Interface mutations in a minibinder for a Bacillota manganese transport regulator

The starting design is a helical minibinder of 72 residues that lays its third helix against the manganese transport regulator from Bacillota, with support from its first helix. All structures and binding effects described here are computed, not measured.

Target sequence: MMEKDRFYTFYKYMGKEFNDLSASEEDYIEMIYRLGIENTDGARVNELARILHVKPPSVTKMIKRLADIELVKYRKYGAIILTDEGNIIGELLLKRHELIFIFLKLLIYCDGYEEDKILEETEKIEHTINKETLEGMGELMEFMQVNEDIMDRYIEFKNRCSKN

Starting design: MNFYFTEDMNPAQKEFVIQLYELSLRTKRMGNDELMEEVKELSDAIQNGTASDSEIRRRIFKLEMKVWFASQ

The predicted pose of the binder on its target:
């Protein structure tokens, strides 16, 4: 079971940090965080440009802005890494993304639903969802996780309604 | 544990393999042996062909929830 204080801290941090960053800034921090999970060498401007589908000068401008507010820093040979504060924010942004993605999978659960469409919708709403709604999503997900019989009945209901 | 595609896999099964690979990396970073074993069991079920795509999808979804809450 999840501890009450840990879950409360998650929502507190998410709300506070979301008020200060643009959607684009959040996307960059989250992506740098994801790349750092799998690769400790840091991110490159051209790599970020390819992944985020933007031009390298746009990446350079954004990285300068994030460095000015001390969320990223440069390493040797131009590699980009998160600061300690940037890592905290990046982890929280990824957790938010994942919660919303999992919640939407539950909400529209059906055999054969395309995850790419769920991902697209997640990305459309994740930067604007308010704290109370995000908390509600988390609480419903937790309720379903600890009540597996109810979860199974819900999934069976969704499959019957899809009528396949 | 190894994650791979076979020529007989349909698109959903290939997606399942990708999802399980990502979960294996997450559970390894967490150091959570119990969840790592659950990923392995589900990976074996796909490779052995003993469960329907619908059952595998349901089990992956439940595992995704477990991993997310365990990582909080």
């Amino acid at each position: 079971m999840m501890e009450k204080d840990r879950f409360y801290t998650f929502y507190k941090y998410m709300g506070k940090e979301f008020n200060d960053l643009s959607a684009s800034e959040e996307d960059y921090i989250e992506m740098i965080y994801r790349l750092g999970i799998e690769n400790t060498d840091g991110a490159r401007v051209n790599e970020l440009a390819r992944i985020l589908h933007v031009k390298p000068p746009s990446v350079t401008k954004m990285i300068k802005r994030l460095a000015d507010i001390e969320l990223v820093k440069y390493r040797k040979y131009g590699a980009i890494i998160l600061t300690d504060e940037g890592n905290i924010i990046g982890e929280l942004l990824l957790k938010r993304h994942e919660l919303i993605f999992i919640f939407l999978k539950l909400l529209i659960y059906c055999d054969g639903y395309e995850e790419d469409k769920i991902l697209e919708e997640t990305e459309k709403i994740e930067h604007t969802i308010n704290k109370e709604t995000l908390e509600g999503m988390g609480e419903l997900m937790e309720f379903m996780q600890v009540n597996e019989d109810i979860m199974d009945r819900y999934i069976e209901f969704k499959n019957r309604c899809s009528k396949n | 544990m190894n994650f791979y595609f076979t020529e007989d896999m349909n698109p959903a099964q290939k997606e399942f393999v990708i999802q399980l690979y990502e979960l294996s990396l997450r559970t390894k970073r967490m150091g959570n042996d119990e969840l790592m074993e659950e990923v392995k069991e589900l990976s074996d079920a796909i490779q052995n062909g003993t469960a329907s795509d619908s059952e595998i999808r349901r089990r992956i979804f439940k595992l995704e929830m477990k991993v997310w809450f365990a990582s909080q």

On binder helix 3, F61, M65, W68 and F69 cover a largely nonpolar target surface that includes F7, L99, I102, L106, Y109, M141 and M151. Around them, binder R57, K62 and E64 form salt bridges with target D111, D152 and K105, respectively. On helix 1, binder R26 pairs with target E98, while binder E15 and Q19 face target E115. Each trial is compared with the parent, the best design up to that point, and its mutations carry forward only if predicted binding improves.

If K66T is applied to the binder, as in trial 1, binding is predicted to stay flat. Both lysine and threonine only graze target Q145 from helix 3, so the shorter, neutral side chain appears to give up little.

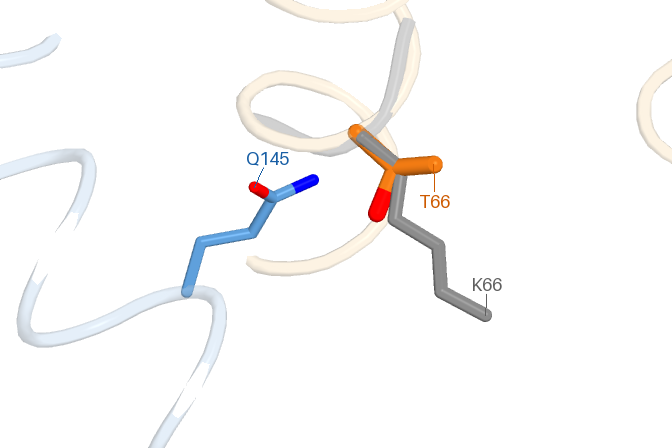
K66T beside target Q145, with the old side chain in gray, the new one in orange and the target in blue. Dashes in these pictures mark polar contacts in a single prediction; the text goes by what most predictions agree on, which may be fewer bonds.

In trial 2, the L25Y+F69Q+Q72Y variant's predicted affinity decreases. Binder F69 lies against target F7, M141, E142 and Q145, whereas glutamine keeps only Q145. The tyrosines add contacts: binder Y25 reaches target E38 from helix 1, and the terminal Y72 meets target F10 and hydrogen-bonds to E98 and the K95 backbone, although the bond to target R6 is lost. Removing a ring from a nonpolar patch is a plausible cause, but it is not tested alone.

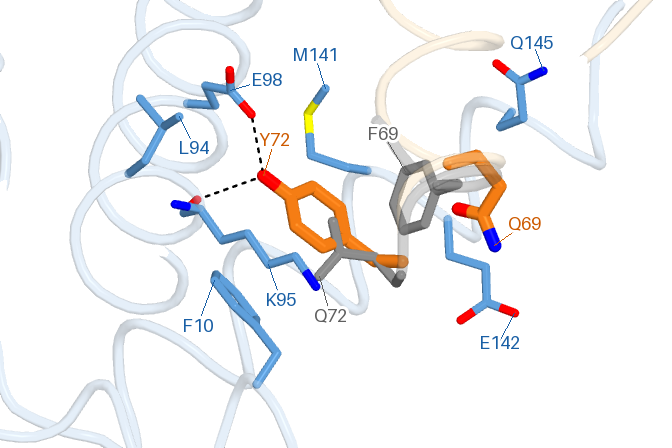
F69Q and Q72Y with target F10, K95, E98, M141, E142 and Q145.

For the F61H+F69Y variant of trial 3, modelled binding deteriorates. Histidine at binder position 61 keeps target K105, L106 and Y109 but loses I102 and M151. Tyrosine at 69 leaves target F7 and M141 and touches E3 and V146 instead. Both mutations put polar atoms on the hydrophobic face of helix 3, and either or both may be responsible.

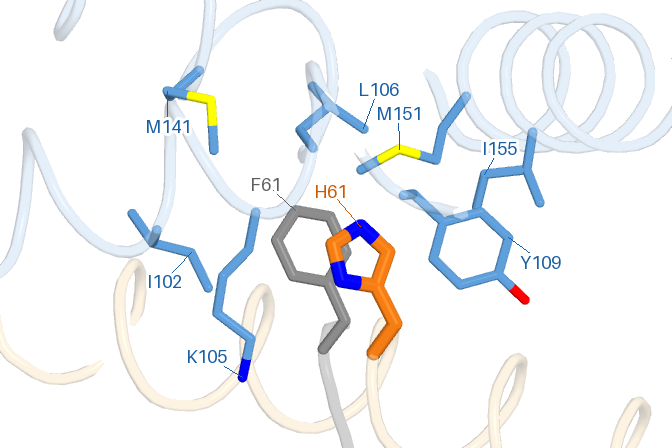
F61H among target I102, K105, L106, Y109 and M151.

With Q19R+W68L in trial 4, predicted binding holds steady. On helix 1, arginine replaces a hydrogen bond to target E115 with a salt bridge, but also approaches the positive target K105. Leucine at binder position 68 still rests on target E98, L99 and I102, while giving up F7 and the hydrogen bond to the K95 backbone. The retained packing may suffice, or the two mutations may offset each other.

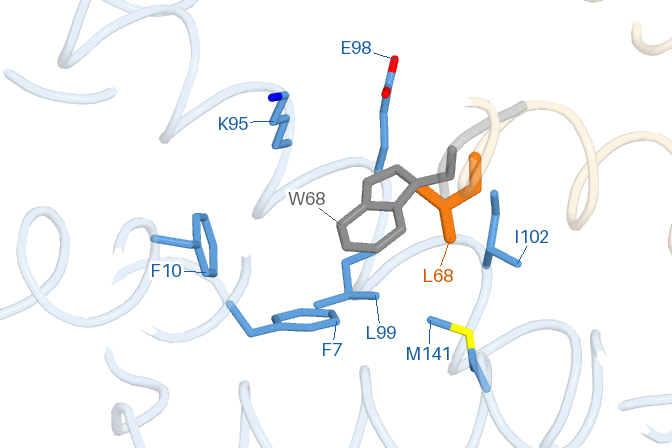
W68L with target F7, K95, E98, L99 and I102.

Trial 5 tests Q72Y alone, and the predicted change in binding is negligible. The binder's last residue keeps its backbone hydrogen bond to target R6, and its packing moves from target K95 to R6, apparently an even trade. This suggests that Q72Y does not by itself account for the loss in trial 2.

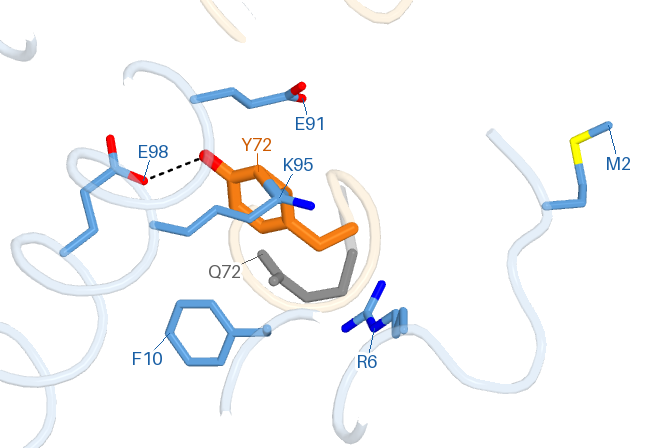
Q72Y near target R6, F10, K95 and E98.

If the binder takes W68D+F69W, as in trial 6, binding is expected to go down. Aspartate at 68 forms a salt bridge with target K105, but of the tryptophan's former partners it keeps only I102. The new tryptophan at 69 gains target L99 and loses F7. The binder also shifts on the target, and its Q19 and S54 lose their hydrogen bonds to target E115 and D111. A small, charged side chain probably suits this nonpolar surface poorly, though the larger ring next to it may contribute.

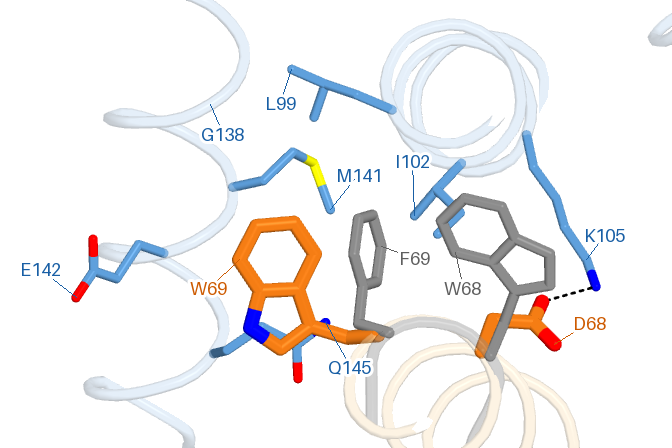
W68D and F69W with target L99, I102, K105, M141 and Q145, the old binder superposed on the new pose.

In trial 7, the computed affinity of the R57K+F69I variant falls. Lysine at 57, early in helix 3, gives up the salt bridge to target D111 and instead contacts target Y113 and the C110 backbone. Isoleucine at 69 touches target E142 and Q145 but misses F7 and M141. Each replacement of binder F69 thus loses target F7 and accompanies weaker predicted binding, which points to the phenylalanine's shape as important, although other mutations are always present.

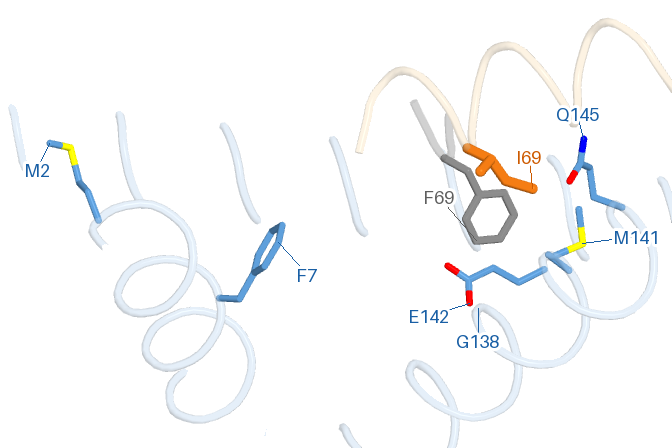
F69I with target F7, M141, E142 and Q145.

For the E15D variant of trial 8, predicted binding persists unchanged. The shorter acid on helix 1 withdraws from the like charge of target E115 and makes no lasting contact in its place. Any repulsion relieved seems to be small.

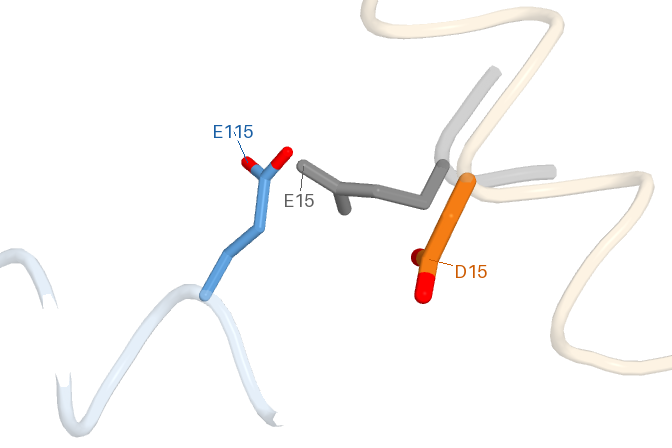
E15D opposite target E115.

With F61L in trial 9, predicted binding improves, and this variant becomes the parent. Leucine keeps the contacts with target K105, L106, Y109 and M151, losing only I102. Its neighbours on helix 3 gain packing: binder R57 against target Y109, binder K62 against target M151, and binder E64 against target I102. A compact, branched, nonpolar side chain may let the helix settle more closely than the rigid ring does, without the polarity that histidine brings.

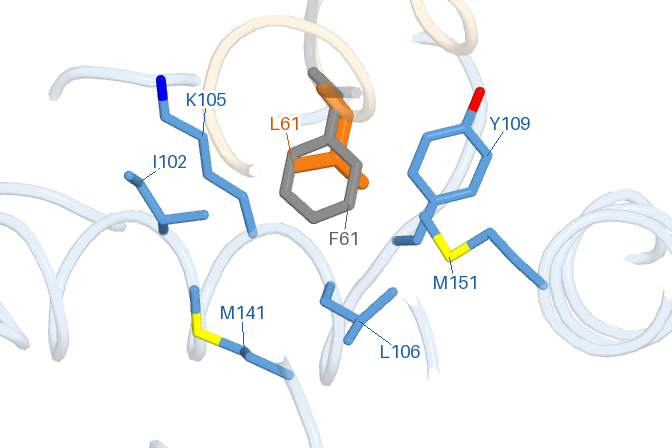
F61L among target I102, K105, L106, Y109 and M151.

Trial 10 adds E15H+Q72L, and the computed change in binding is an increase. Histidine at binder position 15 replaces a like-charge pairing with a hydrogen bond to target E115. Leucine at 72 lies against target F7 and K95, with its backbone bonded to R6, extending the nonpolar face to the end of the chain. Trial 8 suggests that merely moving the acid away is not enough, but the two mutations here cannot be separated. Both join F61L in the parent.

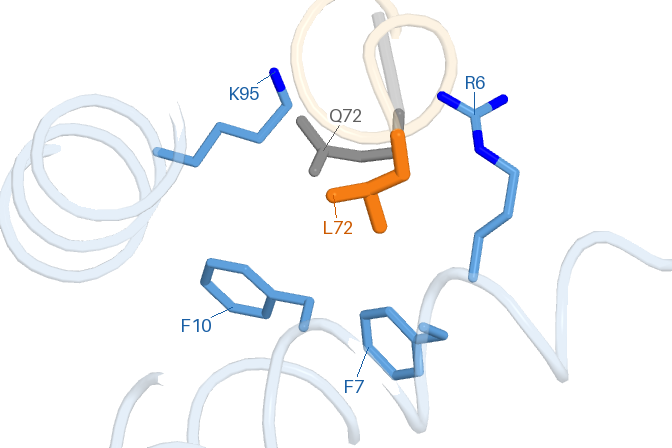
Q72L with target R6, F7, F10 and K95.

If R58K+W68Y is applied to this parent, as in trial 11, binding is predicted to stay level. Lysine at 58 preserves the salt bridge to target D152 and the contact with I155, and its backbone bonds to target Y109. Tyrosine at 68 loses target F7 and F10 but keeps the hydrogen bond to the K95 backbone. Like leucine, and unlike aspartate, it covers target E98, L99 and I102, which may be the main requirement at this position.

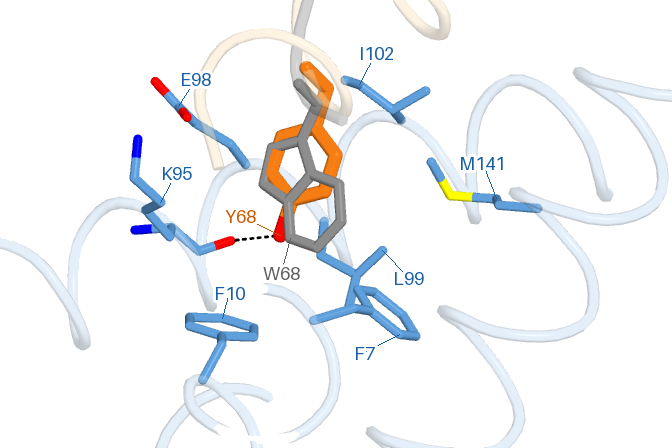
W68Y with target F7, F10, K95, E98, L99 and I102.

In trial 12, the R58H variant's modelled affinity is maintained. Histidine exchanges the salt bridge with target D152 for a hydrogen bond and stays against target I155. Among the changes elsewhere, binder K66 pairs with target E148. A full positive charge at 58 appears dispensable, or else the new contacts compensate for it.

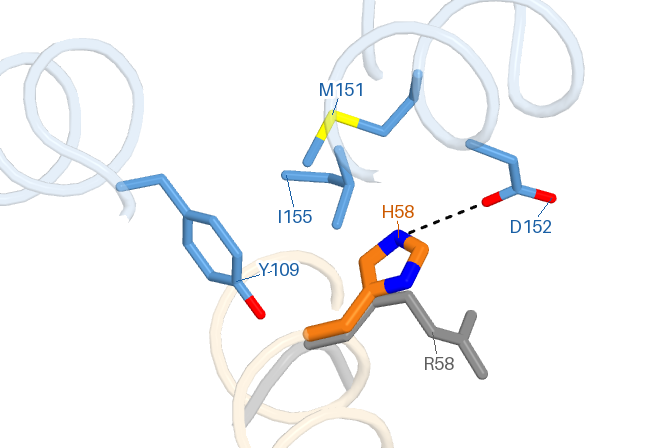
R58H with target Y109, M151, D152 and I155.

For the Q19I variant of trial 13, binding is expected to remain much the same. Isoleucine cannot make the glutamine's hydrogen bond to target E115 and hardly reaches that residue. This bond from helix 1 therefore seems to contribute little, as is common for polar contacts that compete with water.

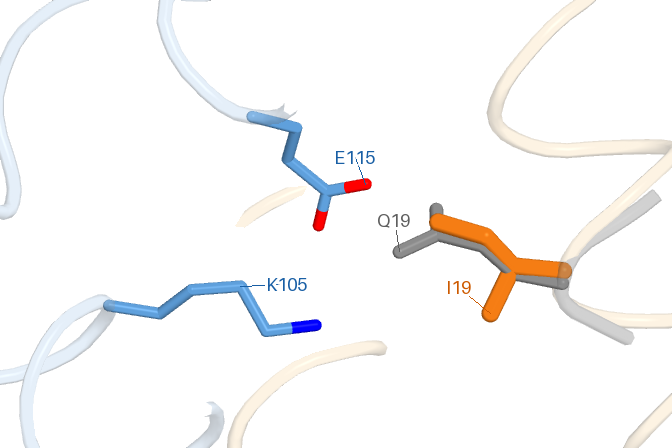
Q19I near target K105 and E115.

With L61M in trial 14, computed binding holds steady. Methionine keeps target K105, L106 and Y109 and trades M151 for I102. Binder E64 loses its own contact with target I102, and binder Q19 its bond to target E115. Taken with the earlier variants, this suggests that the site favors a nonpolar side chain without a ring and does not require branching.

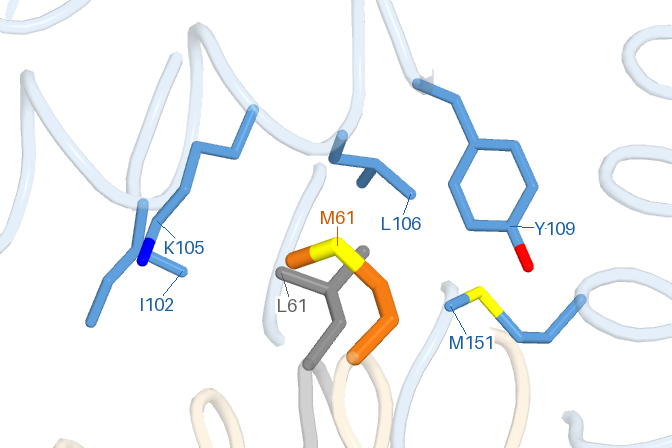
L61M among target I102, K105, L106, Y109 and M151.

Trial 15 introduces K62L, for which essentially no change in binding is predicted. This helix 3 position gives up its contact with target M151 and its salt bridge to D152, and leans on target Q145 and E148 instead. Binder K66 again pairs with target E148, so one salt bridge may be standing in for another.

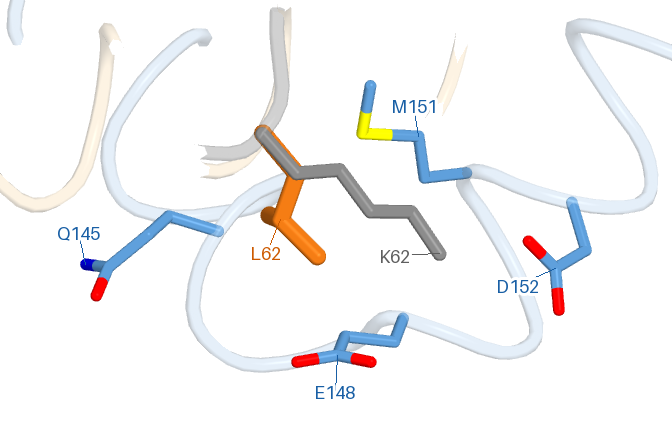
K62L with target Q145, E148, M151 and D152.

If R26K+E38Q+L42I is applied, as in trial 16, binding is predicted to go up, and all three mutations are kept. Lysine at 26 on helix 1 makes the same salt bridge to target E98 as arginine, and binder positions 38 and 42 on helix 2 have no persistent target contact before or after. Binder K66 pairs with target E148, and binder E64 no longer lies near the like charge of target E115. Both changes also occur in trial 15 without benefit, so the contacts do not explain this result.

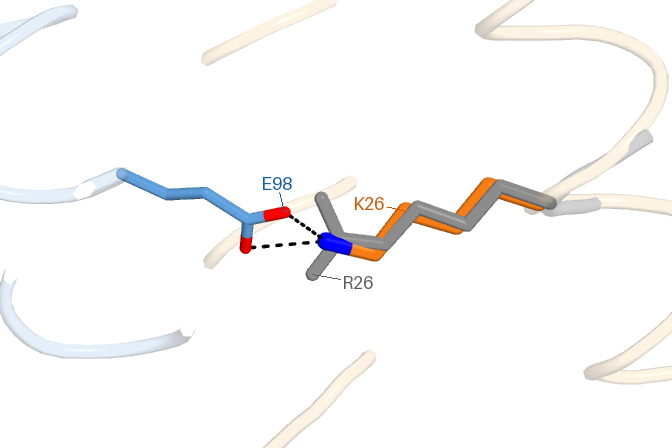
R26K opposite target E98.

The best design overall carries E15H+R26K+E38Q+L42I+F61L+Q72L. Its predicted binding is far better than that of the starting design, and its interface is modelled with confidence.

Final design: MNFYFTEDMNPAQKHFVIQLYELSLKTKRMGNDELMEQVKEISDAIQNGTASDSEIRRRILKLEMKVWFASL

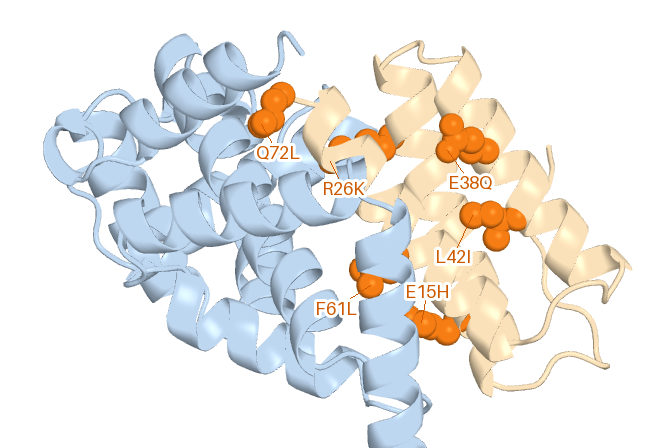
The final complex, with the target in pale blue, the binder in pale orange and the side chains that differ from the start as orange spheres.

Against this target, the predictions favor a continuous nonpolar face at binder positions 61, 65, 68, 69 and 72. Position 61 does best with leucine or methionine against target L106 and Y109. Binder M65, which is never varied, covers target M141, M144 and M151. Position 68 suits a sizeable hydrophobic side chain over target L99 and I102: tryptophan is retained, and tyrosine and leucine are tolerated in the combinations tried. Phenylalanine is the favored residue at 69, where it reaches target F7 and M141. Leucine at 72 is favored together with histidine at 15, which offers target E115 a hydrogen bond.

Around this core, binder K26, R57 and E64 complement the charges of target E98, D111 and K105, while binder positions 19, 58, 62 and 66 each accept a substitution with little predicted effect. Binder K26, Q38 and I42 are favored as a set. The changes to avoid, all inferred from combined mutations, are replacing binder F69, placing a polar ring at 61 or an acid at 68, and possibly breaking the salt bridge from binder R57 to target D111.